Fitting a helical minibinder to SsrA-binding protein

A protein surface that mixes hydrophobic side chains, exposed backbone and charged residues asks several things of a binder at once. The binder has to cover the greasy parts, offer hydrogen bonds to polar groups it hides from water, and accommodate the charges nearby. This site on the SsrA-binding protein of Syntrophobacter fumaroxidans poses that problem to an 84-residue minibinder. All structures and outcomes here come from a structure prediction model, and real binding may differ.

Target sequence: MTKNKPSTAEKTRLICQNKKAYHDYDILEKFEAGIVLLGTEVKSLREGRANLKDSYARVRKGEVFLQGLHISPYTHASYNNHEPERVRKLLLHAHEIKRLTGKTQERGLALIPLKLYFSKGKVKVELALAQGKKLYDKRESIKRKEENRELDRLRKRRRQE

Starting binder: GEDDEDDEDDEEFERMLREIIRIFRISLRQAREMIREARRRLRAGGLGREERERALEDLEDGEAYDELYEKELRRLERKLRRMQ

Folding the sequences together gives this model.
């Protein structure tokens, strides 16, 4: 019998969530990403001073960037604070980036951060491949197909009667 | 056009990459300083329990970010050189 217990995330701690994302998008798939941060940003994140509202990620030439994340300036820093909404680099495995490159080129798909958290002393981002709810042309088409299937069932039922 | 988007995309990407490389260099320096400070405090002794635990956390964090950031910085620097 081999030991197969992965290390638990005893230091997993939520920093903030993107609640609006769950209202705006259907979440198709999730990934864990690292994020490149300045020291003052990490300190602000330990205080929970971040906002993911309206942020998004982009895949560009094999790199993933997070835009629109706000990390408040660290209140106890002197001079060398960070720009709150600077563009940040996300860290993913090359295989994951390759896969996301293809997926994010599909119409209606976006790469949206769902939460920031600490895991094993590092800040992590939960990214989602997500489909926007506001533009539901695909959903209307699917709904029509489902209605057509319903009509076909009714036709079969009439023949049995 | 798609040709126009490719040129603008390359220029914007290069600017973003340069800024990210600058941030990596700063973050790596900060991580290494965190490691040095944590080691100094642990060697000097006289820490209470919570202070020692915090210093050990700083050391672990700094070492993890140092390795990660150095590898990624080298990769990004090579990528930038290939674009020039």

Each variant is made from, and compared with, the best design so far, called the baseline.

The first variant, E72M, scores below the starting design. Glu72, on the binder's second helix, rests against target Leu91, and methionine does the same. A greasier side chain might seem a natural partner for leucine, and the contacts do not explain why it fares worse.

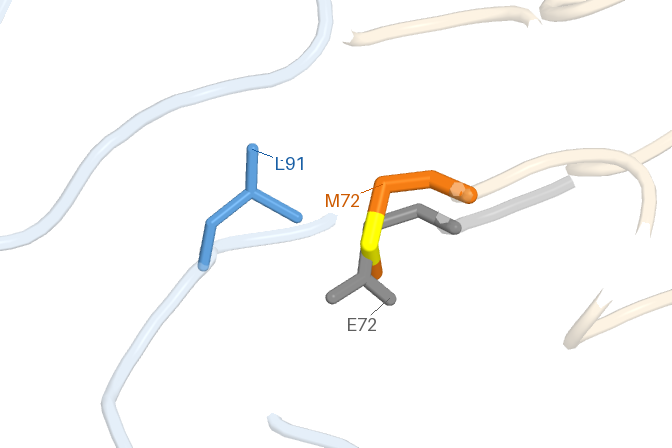
E72M, with the old side chain in gray, the new one in orange and target Leu91 in blue. Throughout, dashed lines are the polar contacts of just the one model drawn; the description keeps to bonds found in a majority of the models.

With D9K/E12D, predicted binding is essentially unchanged. On the binder's first helix, Asp9 forms salt bridges with target Arg60 and Lys61, and Glu12 with target Arg58 and Arg60. The edits remove these pairings, though Lys9 keeps a backbone hydrogen bond to Arg60. Such bridges may be worth little because water competes for the charges.

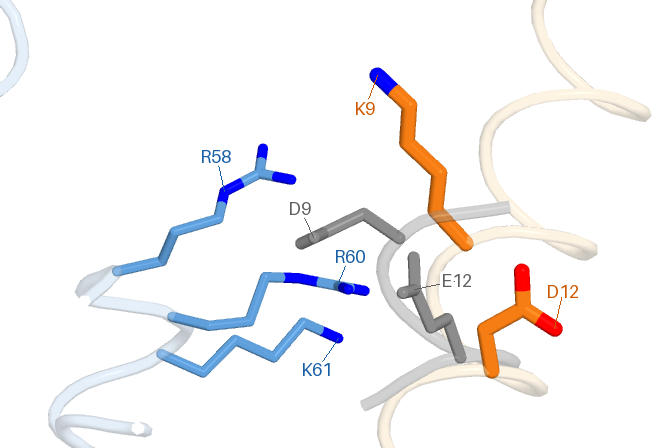
D9K/E12D beside target Arg58, Arg60 and Lys61.

K79T reduces predicted binding. Binder Lys79 lies along target Lys61 and Glu63, hydrogen bonding to the backbone of the former and pairing with the charge of the latter. Threonine only grazes Glu63, which suggests that this position needs reach, positive charge or both.

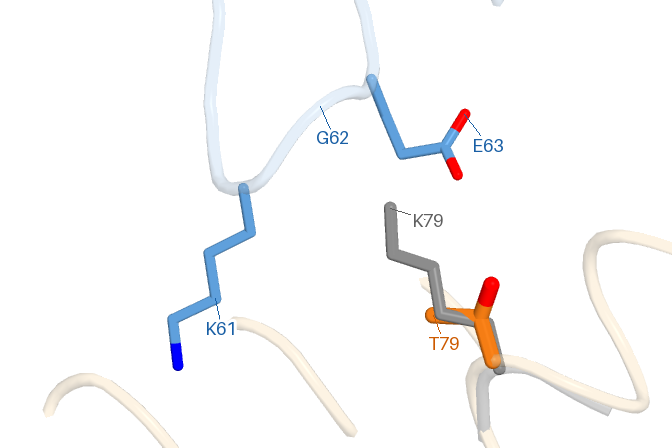
K79T with target Lys61, Gly62 and Glu63.

Predicted affinity decreases sharply with F24R. Binder Phe24 sits against target Val36, whereas the arginine variant cannot be placed reliably on the target. A likely cause is the cost of pushing a charged group into a hydrophobic contact.

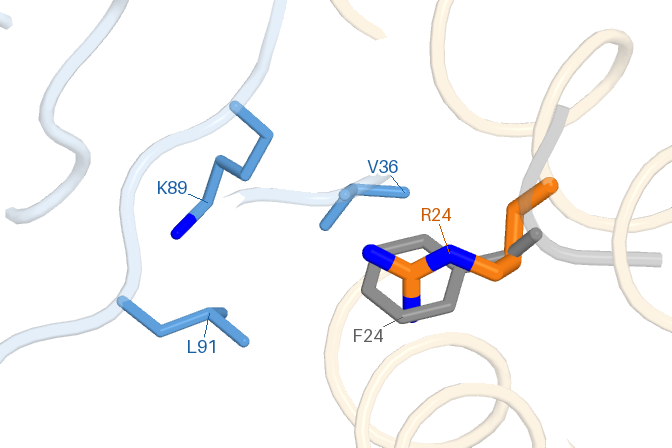
F24R near target Val36, Lys89 and Leu91.

The R75Y variant scores below the baseline. Binder Arg75 makes a salt bridge with target Glu63, while lying close to the like charge of target Lys89. Tyrosine touches and hydrogen bonds to Glu63, and binder Glu72 and Leu76 pick up Lys89, with Leu76 leaving Glu63. A neutral hydrogen bond seems a poor substitute for the charge pair.

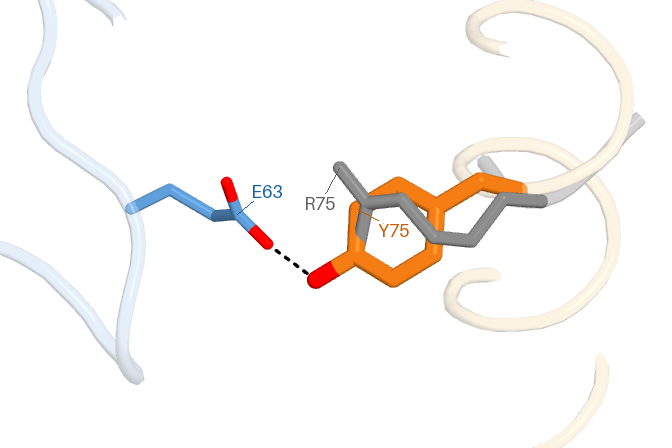
R75Y and target Glu63, with the old binder laid onto the new pose.

L76V leaves predicted binding about where it was. Binder Leu76 leans on target Glu63, and the shorter valine has no lasting contact. Binder Tyr65 also slips off target Lys122. Neither contact appears essential in this setting, and the starting design remains the baseline.

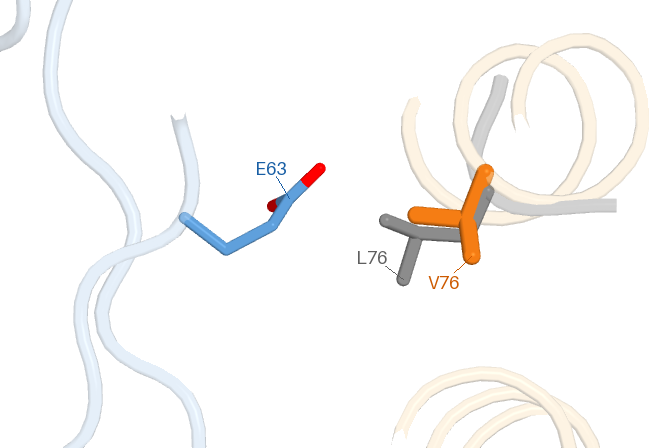
L76V next to target Glu63.

For E60K/R75M, predicted affinity decreases. Binder position 60 has no regular partner before or after. Met75 gives up the bridge to target Glu63, although binder Glu72 and Leu76 again engage target Lys89. The echo of R75Y points to the lost arginine, but a contribution from E60K cannot be excluded.

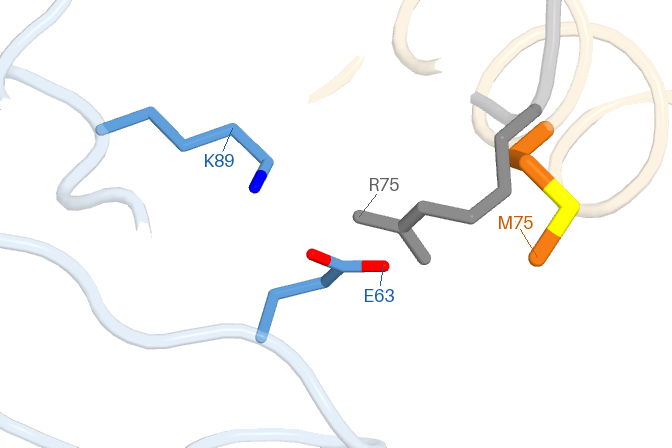
R75M with target Glu63 and Lys89.

F13Q/Q30E scores below the baseline. The ring of binder Phe13 lies against target Arg60, Lys61, Glu63 and Phe65. Glutamine hydrogen bonds to the Arg60 backbone but lets go of Glu63 and Phe65, and binder Asp9 loses its backbone bond to Arg60. Binder position 30 keeps its hydrogen bond to the backbone of target Gly39. The missing ring is a plausible cause, though the edits are not tested separately.

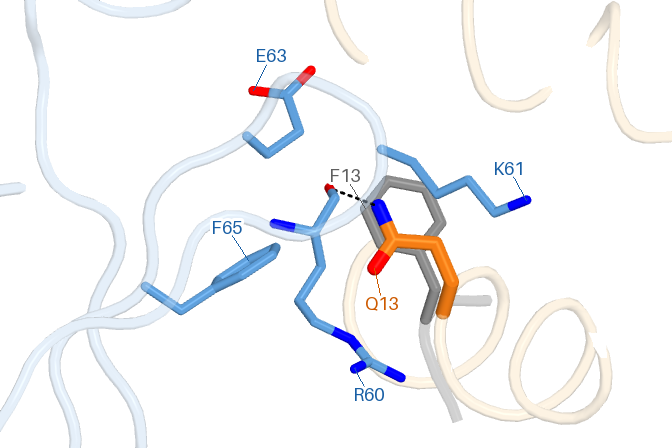
F13Q among target Arg60, Lys61, Glu63 and Phe65.

With S27Q/K79Y, predicted binding is greatly reduced, and no dependable bound arrangement emerges. In the baseline, binder Ser27 hydrogen bonds to the backbone of target Leu37, where glutamine may be too long to fit. Tyrosine at binder position 79 cannot supply the charge that pairs with target Glu63. Either edit, or both, could be responsible.

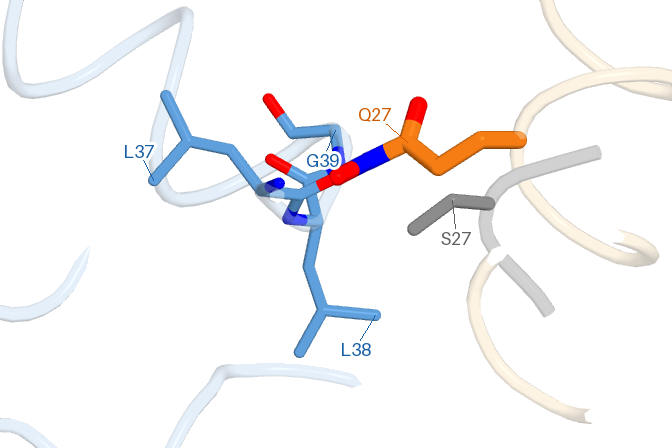
S27Q alongside target Leu37, Leu38 and Gly39.

E72P improves predicted binding and becomes the baseline. Proline keeps the contact with target Leu91, and the changes appear around it. Binder Tyr69 now touches Leu91 and hydrogen bonds to the backbone of target Ile35, binder Leu76 reaches target Lys89, and binder Tyr65 leaves target Lys122. Proline lacks a backbone NH and often bends a helix. Since methionine did not help here, a shift in helix shape is a likelier explanation than hydrophobicity alone.

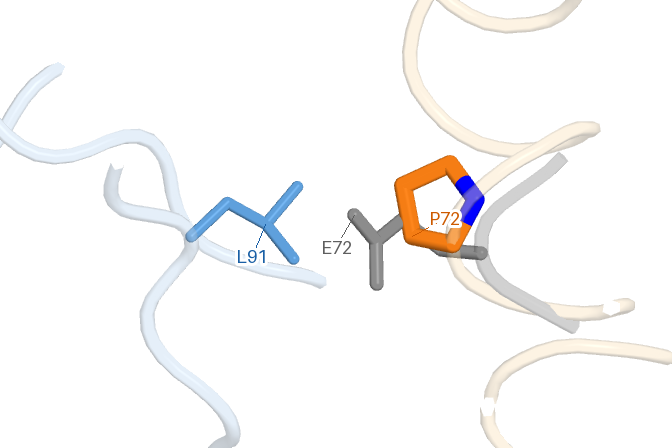
E72P against target Leu91.

The F13Y/A64E variant scores far below this baseline, and its position on the target is uncertain. Tyrosine adds a hydroxyl to the ring nestled by target Glu63 and Phe65, while glutamate adds bulk and charge where binder Ala64 meets target Lys122. Crowding at either spot could outweigh any new polar attraction.

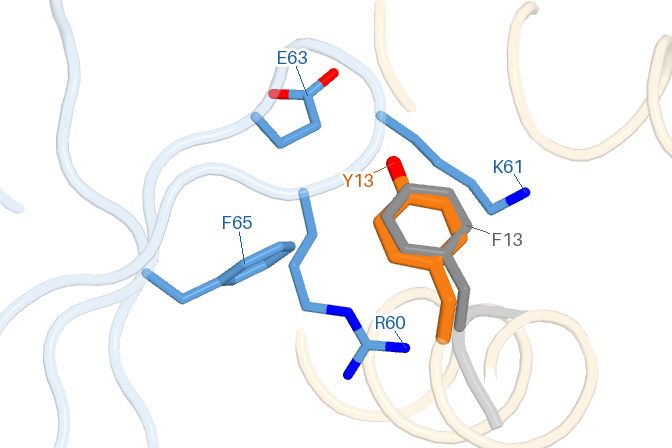
F13Y with target Arg60, Lys61, Glu63 and Phe65.

I20L/I23L brings a large decrease in predicted affinity. Binder Ile20 contacts target Phe65 and Lys89, and binder Ile23 contacts target Leu38 and Arg86. With leucines, there is no trustworthy complex to inspect. Leucine differs from isoleucine only in its branching, so side-chain shape probably matters at one or both positions.

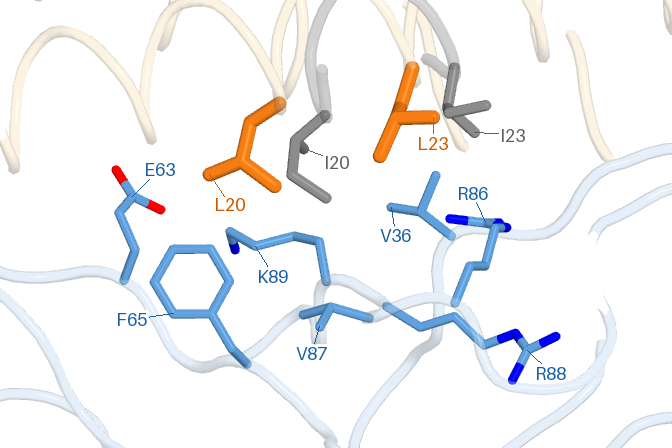
I20L/I23L facing target residues including Val36, Phe65, Arg86 and Lys89.

Predicted affinity increases with E12D/D61K, and both edits are carried forward. Binder position 12 keeps its salt bridge to target Arg60. Binder Asp61, which pairs with target Arg46 in the current baseline, becomes a lysine near that same positive charge. This looks unfavorable, but binder Met16 gains contact with Arg60, and binder Tyr65 returns to target Lys122 and hydrogen bonds to the backbone of target Gly121. Those gains may outweigh the repulsion, though neither edit can take sole credit.

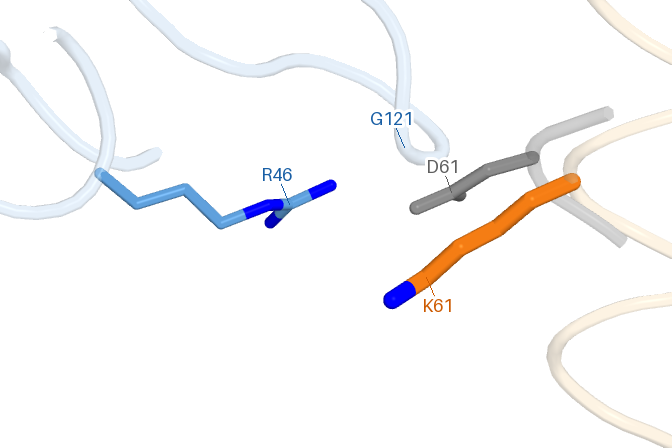
D61K near target Arg46 and Gly121.

Y69F strongly reduces predicted binding. The ring still rests on target Val36 and Leu91, but without the hydroxyl it loses its hydrogen bonds to the backbone of target Ile35 and Leu37. Binder Phe24 also parts from Leu91, and binder Tyr65 loses its bond to target Gly121. The hydroxyl appears to anchor this region, satisfying backbone groups that a bare ring would merely cover.

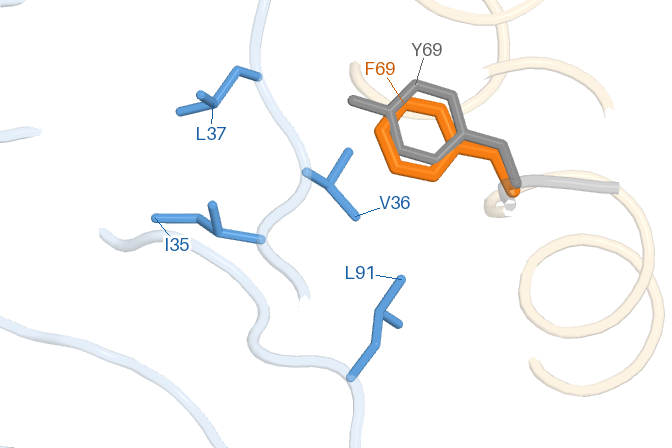
Y69F with target Ile35, Val36, Leu37 and Leu91.

The K61T variant scores above the baseline and replaces it. Threonine removes the positive charge beside target Arg46 and hydrogen bonds to that arginine. It also bonds to the backbone of target Gly121, taking over from binder Tyr65. Binder Glu57 and Asp58 now form salt bridges with Arg46, suggesting that a small, neutral polar residue lets the arginine settle among the nearby acids.

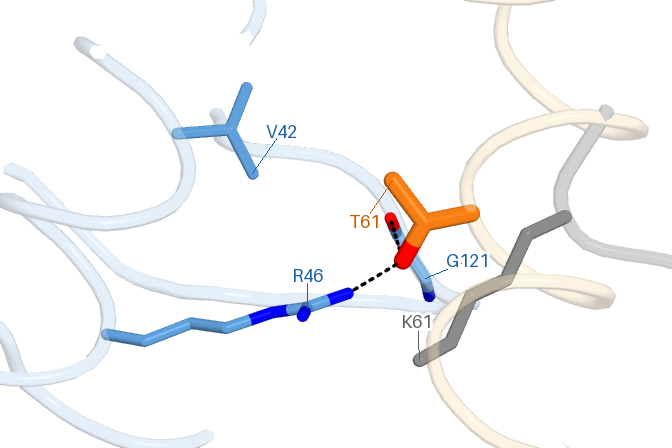
K61T beside target Val42, Arg46 and Gly121.

With D58S, predicted affinity decreases. Serine does not maintain the contact that binder Asp58 makes with target Arg46, and neighboring Glu57 loses its hold on the arginine too. The binder's acids seem to work together here.

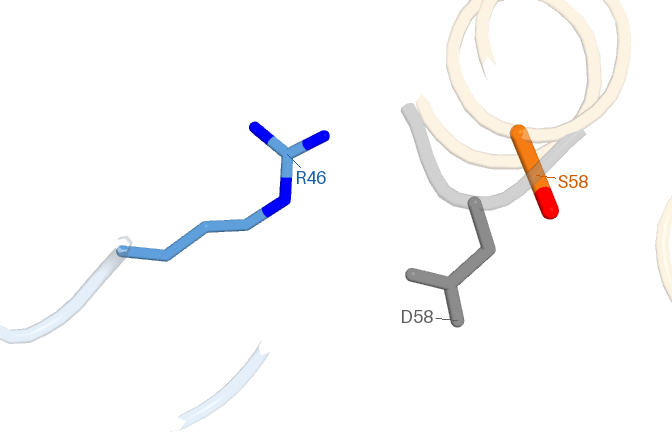
D58S and target Arg46.

D9L scores about level with the baseline and is not kept. Binder position 9 trades its salt bridges with target Arg60 and Lys61 for a backbone hydrogen bond to Arg60. As in the earlier variant containing D9K, the negative charge here appears dispensable.

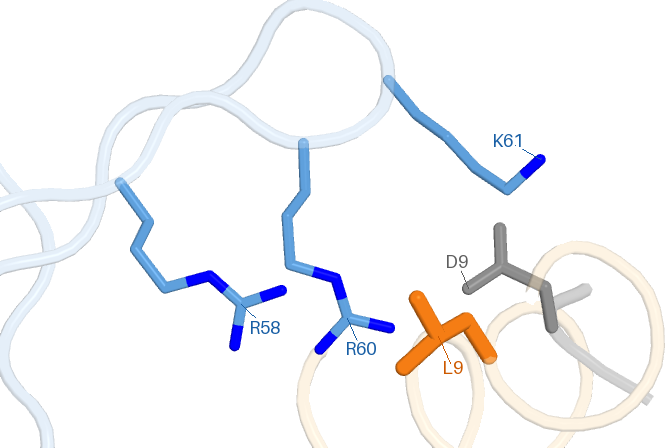
D9L near target Arg58, Arg60 and Lys61.

Predicted binding holds roughly steady with L68E/K79R, so the baseline stays. Binder Glu68 preserves leucine's contacts with target Leu91 and Lys122 and adds salt bridges to target Lys122 and Lys124. Binder Arg79 retains the bond to the backbone of target Lys61 and the bridge to target Glu63, though it no longer lies against that glutamate. Both edits may be neutral, or their effects may cancel.

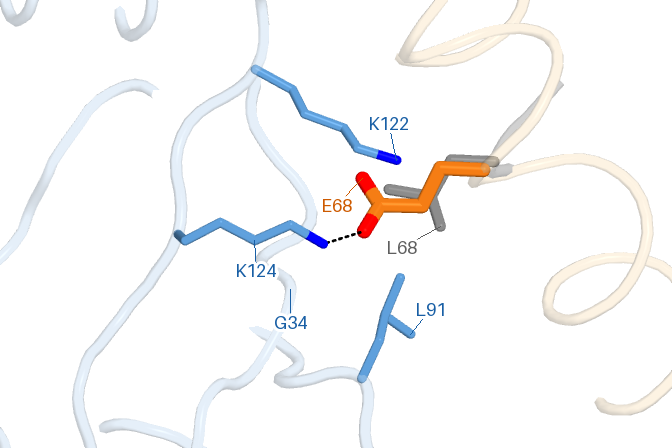
L68E with target Gly34, Leu91, Lys122 and Lys124.

The best design overall carries E12D/D61T/E72P relative to the start, and its predicted binding is greatly improved.

Final binder: GEDDEDDEDDEDFERMLREIIRIFRISLRQAREMIREARRRLRAGGLGREERERALEDLETGEAYDELYEKPLRRLERKLRRMQ

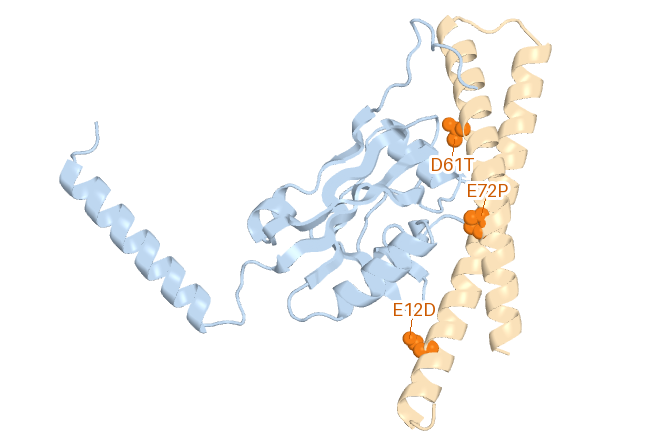
The final complex, with the target in pale blue, the binder in pale orange and the side chains that differ from the start as orange spheres.

The predictions favor a binder with closely fitted hydrophobic side chains on its first helix: Phe24 against target Val36 and Leu91 and, judging from paired edits, Phe13, Ile20 and Ile23 around target Phe65 and Leu38. Hydrogen bonds to the target backbone accompany this packing. Binder Ser27 and Gln30 supply some, and the clearest requirement is the hydroxyl of Tyr69 on the second helix, where proline is also the preferred residue tried at position 72.

Favored charges depend on the local partner. Target Glu63 prefers long, positive side chains at binder positions 75 and 79, while target Arg46 prefers a small polar residue at binder position 61 with acids at 57 and 58. Binder positions 9 and 76 look more forgiving. The predictions argue against putting a charge at position 24, removing the hydroxyl at 69, neutralizing 58, 75 or 79, or assuming that similar side chains are interchangeable in the hydrophobic center.